# Mutations in a minibinder against a Burkholderiales 2Fe-2S protein

The target was a 2Fe-2S ferredoxin-type domain-containing protein from Burkholderiales.

Target sequence: MSYTVVLQPSGLRFAATPGRSLLRAGEDAGVVMPSSCRNGTCRTCLCRVVQGEVAHTIEWPGVSREEKAEGWILPCVAEARSDAVLDVPLAASFDG

Starting binder sequence: SYYMPENAKKIAKIMEDLGMNPRLLSIFKKAAENPELVTKDDAEYLKDMVENAGPPQSLIDKMIELGIAESEEEAEEILKDFAEALEAQFQ

The two are predicted to dock like this:
Amino acid sequence: MSYTVVLQPSGLRFAATPGRSLLRAGEDAGVVMPSSCRNGTCRTCLCRVVQGEVAHTIEWPGVSREEKAEGWILPCVAEARSDAVLDVPLAASFDG
Amino acid sequence: SYYMPENAKKIAKIMEDLGMNPRLLSIFKKAAENPELVTKDDAEYLKDMVENAGPPQSLIDKMIELGIAESEEEAEEILKDFAEALEAQFQ
């Protein structure tokens, strides 16, 4: 089962499948989000879930309790649990 | 500091087995095995993660199960004291 993830404000979108991080699923579709460590530690990919449900795939990710409560996630170690909208202002498309 | 290497080793094992934050795993392994490799940035990262993210319940539960701590409060205090001890090296 896959979900559709839409990035705002760009409007870019991609399919998110189980076992694939949001960061990687975006890359598979030519959608690039900010990243560095890609393992949940450096917070470069930090973005906010506007709509839908997302879960982290590691324990103790680099997100504070308050940030989690406000919907902040790390796409490099997160997976969709529903269709979702993410606020990722710096998202870009590889193929134009 | 007195118990830091033995507790750090046990905590690192828990973190590795449960798939926790790999930077924190690295910090605990360094503290247990090669404490001279712990950097100021490492100490600051651990303190932030303990205070602001908070240790996950799975780690707390395992620390109690293995006898490192007798309660949730003690497990949290042990992790806080560990972070403070590492940070103190750079004061």

All structures and binding effects described here were computed, not measured.

1. The thing to know about Y2P, R23D, L25A and Y45F together is that they greatly weakened the predicted interaction. No reliable complex emerged. In the starting binder, R23 and Y45 had rested against target T41, with Y45 also hydrogen-bonding to its backbone. Phenylalanine lacks the necessary hydroxyl and aspartate reverses the charge at 23, making both plausible causes, though neither was tested alone.

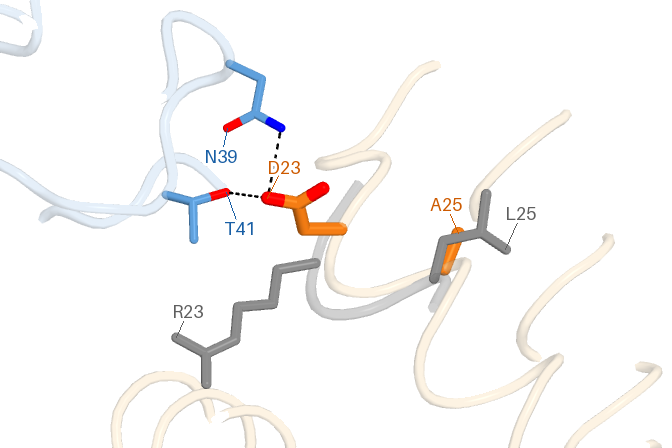
R23D and L25A near target N39 and T41, with old side chains gray, new ones orange and target residues blue. Only one of the repeated predictions is pictured each time, with dashes for its possible hydrogen bonds; some don't hold up in repeat predictions, and the text doesn't count them.

2. Engineered into the parent sequence, still the starting design, M15I, Y45N, A53Q and G54V sharply loosened predicted binding. The binder found no dependable placement. Its M15 had leaned on target W60, and its G54 backbone had hydrogen-bonded to the same tryptophan. Branched side chains might have distorted that site, but the changes at 45 and 53 could equally have contributed.

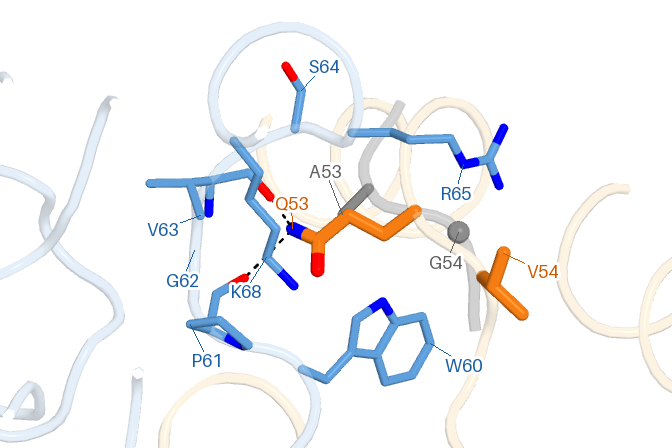
A53Q and G54V beside target W60 through R65 and K68.

3. Carrying G54M alone, the binder was predicted to attach less firmly. This loop position kept its backbone hydrogen bond to target W60 and gained packing against target R65, but the backbone of binder E51 lost its bond to R65. The added contact apparently did not repay that loss.

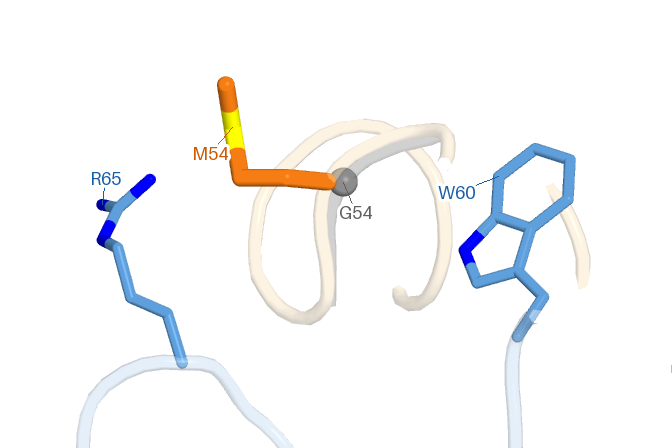
G54M with target W60 and R65.

4. The affinity of the candidate combining M15I, S26N, M49R and L86F was estimated to be far below that of the parent sequence. Its bound geometry was uncertain. Of the four binder residues, only M15 and M49 had made steady contacts, both with target W60, so a branched residue and a charged one may have disrupted the ring's nonpolar surroundings.

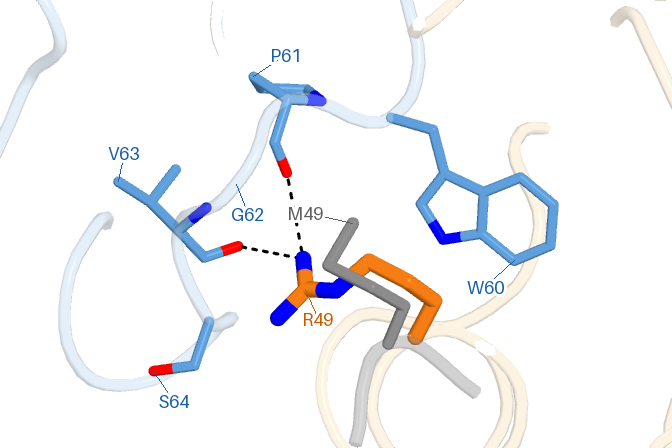
M49R beside target W60 through S64.

5. Together, Y45M, A53F, S58D and Q91A greatly weakened the modelled interaction, leaving no trustworthy complex. Binder S58, in helix 4, had hydrogen-bonded to target E59, which an aspartate would tend to repel. Losing the Y45 hydroxyl and adding bulk at 53 were other possible causes.

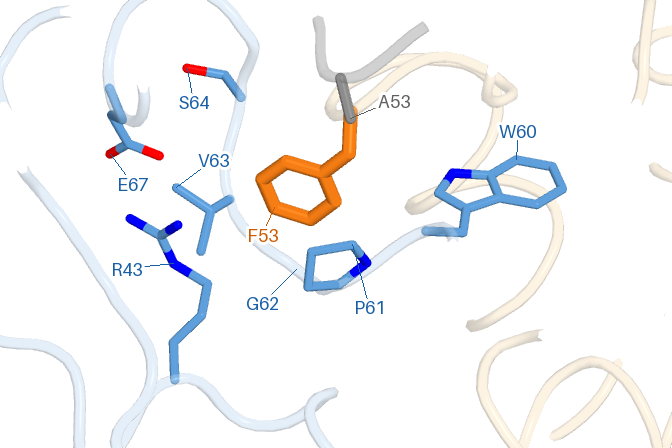
A53F among target R43, W60 through S64 and E67.

6. Introduced into the parent sequence, M20E, P22K, P55Q and S58D loosened predicted binding severely. No convincing arrangement remained. Binder M20 had lain against target E59, P22 against N39 and T41, and P55 against W60. Two new acids near E59 and the loss of two rigid prolines could each have hurt.

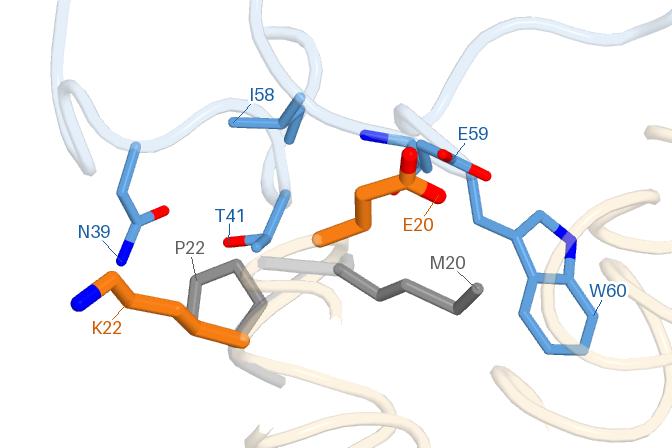
P22K and M20E, laid onto the parent sequence's pose, near target N39, T41, E59 and W60.

7. With only A53L, the binder was expected to attach far less firmly, and it could not be placed reliably. The alanine, at the end of helix 3, had just grazed target W60, P61, V63, S64 and R65. Those light contacts probably marked a tight space with no room for leucine, which may also bear on the glutamine and phenylalanine in candidates 2 and 5.

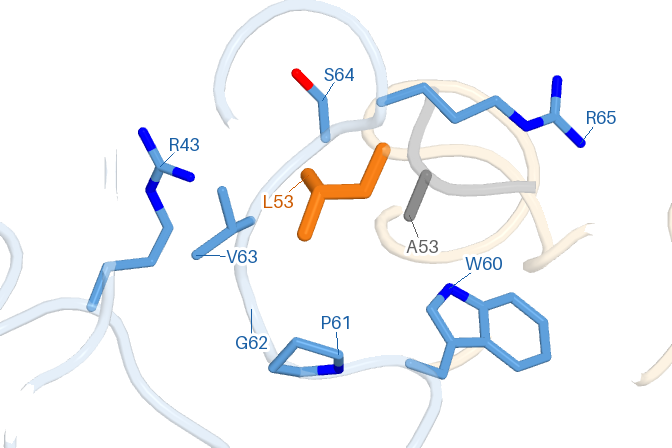
A53L among target R43 and W60 through R65.

8. The E74D candidate's estimated affinity was close to that of the parent sequence. Neither acid, on binder helix 5, made lasting contact with the target, and the mutation was not kept.

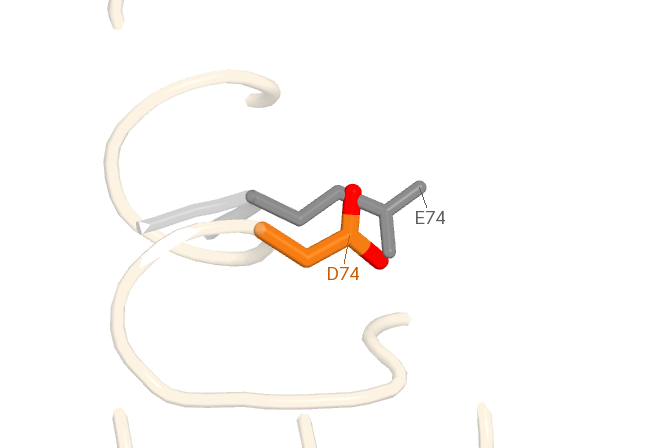
E74D, with no target residue close enough to draw.

9. M49W greatly weakened the predicted interaction, and no well-defined complex formed. In binder helix 3, M49 had fitted against target W60 and G62 while its backbone hydrogen-bonded to W60. A flexible methionine can follow the contour of a loop, whereas the broad, rigid indole probably could not.

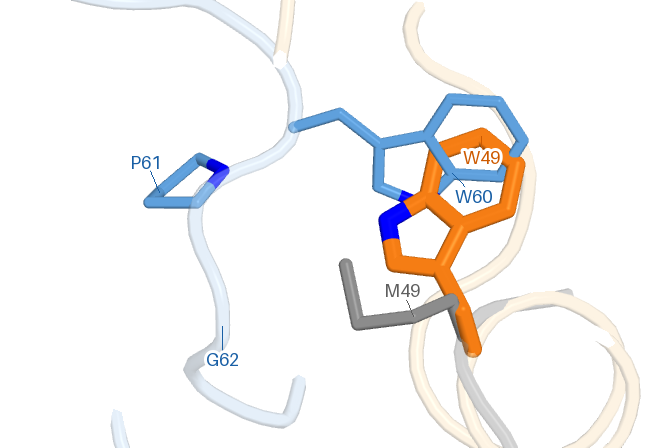
M49W, laid onto the parent sequence's pose, beside target W60, P61 and G62.

10. Built into the parent sequence, G19N tightened predicted binding. The glycine, in the loop after binder helix 1, had only brushed target I58 and E59. Asparagine hydrogen-bonded to the backbone of target T57 and also formed a backbone-to-backbone bond with E59, apparently extending the pairing already made by binder N21. This candidate became the parent sequence.

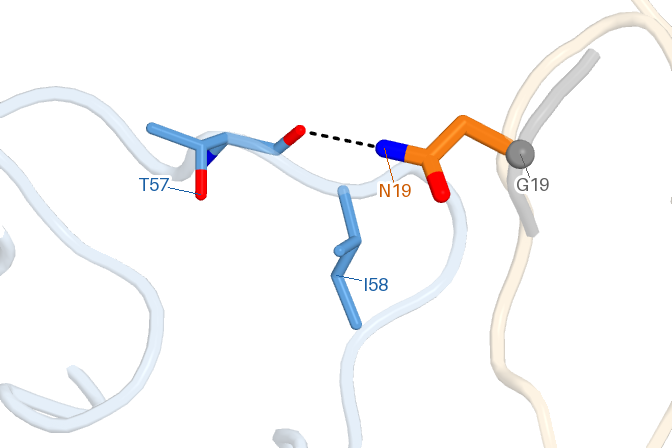
G19N with target T57 and I58.

11. Carrying L18F as well, the binder was predicted to attach more firmly, and the mutation was retained. At this helix 1 position, leucine and phenylalanine both made only glancing contact with target E59, so the contacts did not explain the gain.

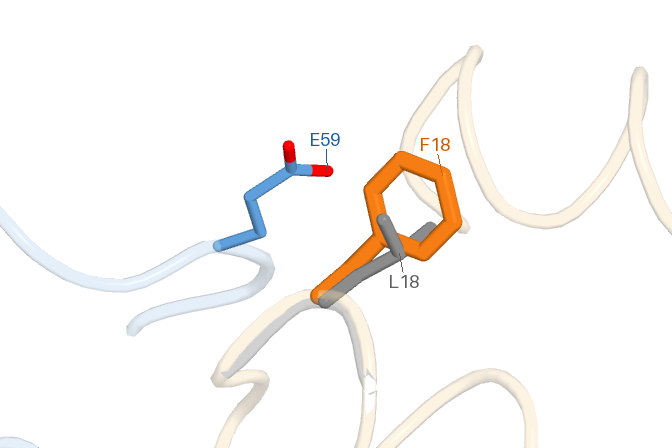
L18F beside target E59.

12. Tried in this new background, E74D gave an estimated affinity about equal to that of the parent sequence. Binder position 74 still lay away from the interface, and the glutamate stayed.

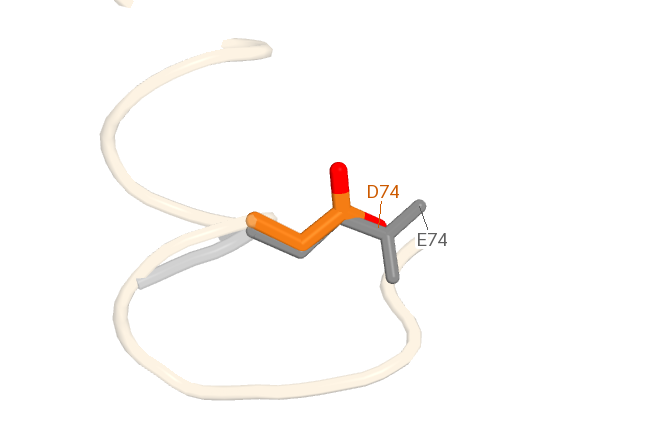
E74D, with no target residue in drawing range.

13. The thing to know about L59A is that it weakened the computed interaction. The leucine had reached from binder helix 4 to target W60, and alanine lost that contact, presumably leaving a gap in the hydrophobic wall around the ring. Leucine was kept.

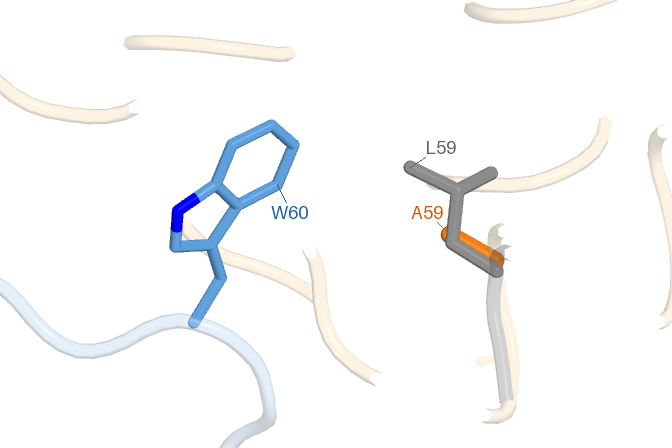
L59A with target W60.

14. Engineered together into the parent sequence, Y2P, Y3N, F18G and T39S tightened predicted binding, and all were carried forward. Binder positions 2, 3 and 39 had no persistent target contact before or after, and G18 skimmed target E59 much as F18 had. The contacts offered no explanation, and no single mutation could be credited. The aromatic ring at 18 was evidently dispensable here, and Y2P now looked an unlikely culprit in candidate 1.

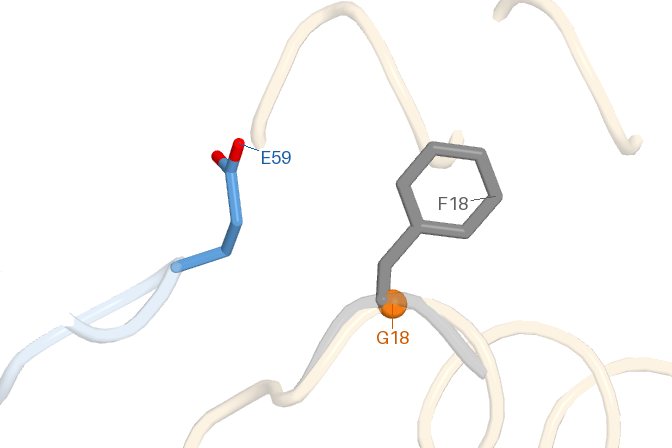
F18G beside target E59.

15. With S26D, the binder was expected to attach about as firmly as the new parent sequence. Neither residue at this helix 2 position engaged the target steadily, so the added charge probably had little to act on. It was not adopted.

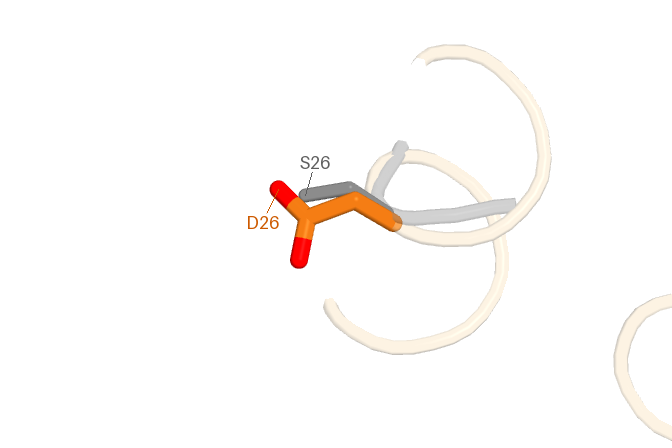
S26D, with no target residue near enough to show.

16. Estimated affinity with E74D was again close to that of the parent sequence. Shortening this binder side chain neither made nor broke a steady target contact, and the mutation was set aside.

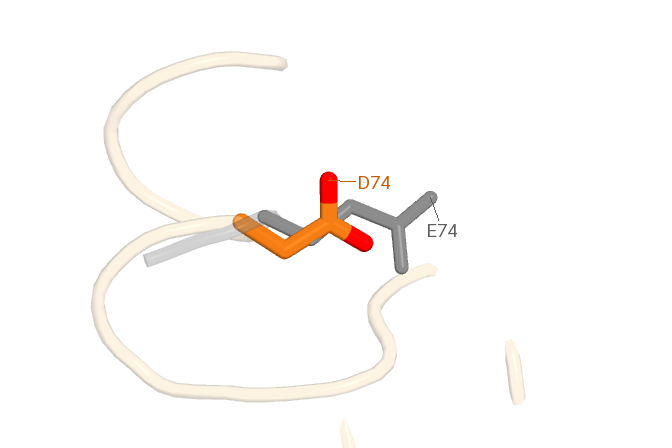
E74D, too far from the target for any of its residues to appear.

17. M15F greatly weakened the predicted interaction and was dropped. Phenylalanine, on binder helix 1, still pressed against target W60 as methionine had, so a lost contact was not the explanation. The stiffer, wider side chain may have fitted poorly among the other residues enclosing the tryptophan.

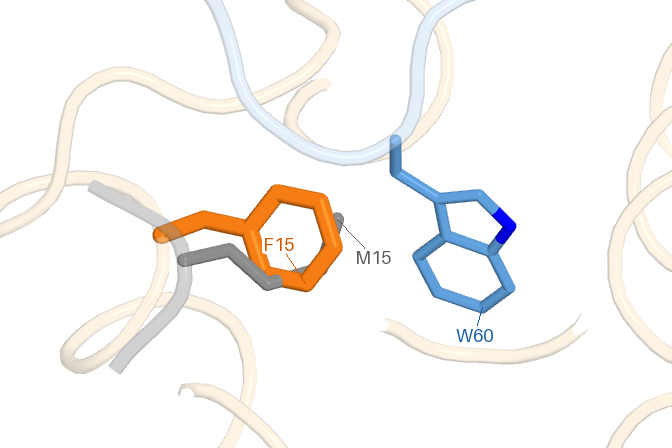
M15F against target W60.

18. Added to the parent sequence, N19D, N21H, P22D and Y45L loosened predicted binding drastically, with no credible complex remaining. Binder N19 and N21 had hydrogen-bonded along the target backbone at T57, E59 and W60, while P22 and Y45 had held target T41. The mutations altered both patches and put acids near E59, so the damage could not be assigned to any one of them.

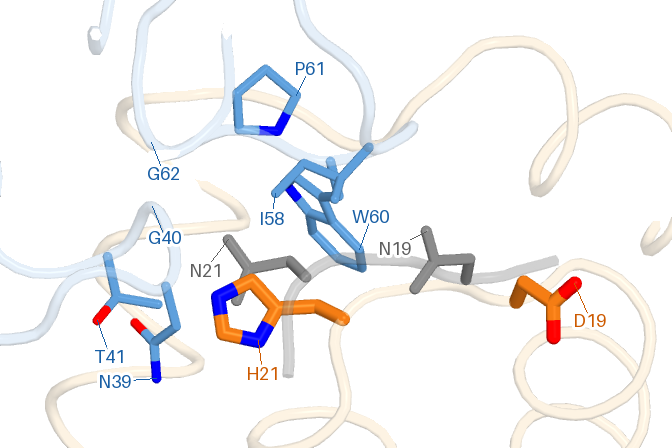
N21H and N19D near target N39 through T41, I58 and W60 through G62.

The best design was candidate 14, predicted to bind far better than the start. It carried Y2P, Y3N, L18G (by way of L18F), G19N and T39S, and its interface was modelled with confidence.

Final binder sequence: SPNMPENAKKIAKIMEDGNMNPRLLSIFKKAAENPELVSKDDAEYLKDMVENAGPPQSLIDKMIELGIAESEEEAEEILKDFAEALEAQFQ

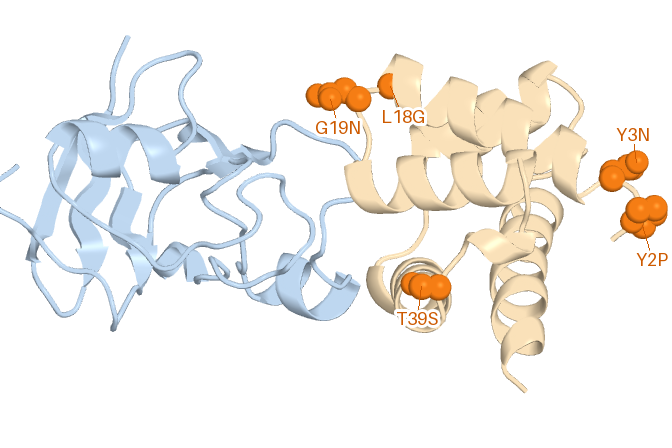
The final complex, with the target pale blue, the binder pale orange and side chains that differ from the start as orange spheres.

The predictions favored a close-fitting, largely nonpolar pocket for target W60, built from binder M15, N21, L24, M49, V50, P55, P56 and L59. Methionine was preferred to the aromatics tried at 15 and 49, and leucine to alanine at 59. Small residues suited 53 and 54, next to where the backbones of binder E51 and N52 bonded to target R65.

Around that pocket, they favored hydrogen bonds to the target's loop backbone. Asparagines at 19 and 21 paired with target T57, E59 and W60, while Y45 bonded to T41, where P22 and R23 also packed. Of these binder positions, only 19 was tested alone.

The predictions argued against added bulk at 15, 49, 53 or 54 and against trimming 59. Acids near target E59 also looked unfavorable, although that evidence came only from combined mutations.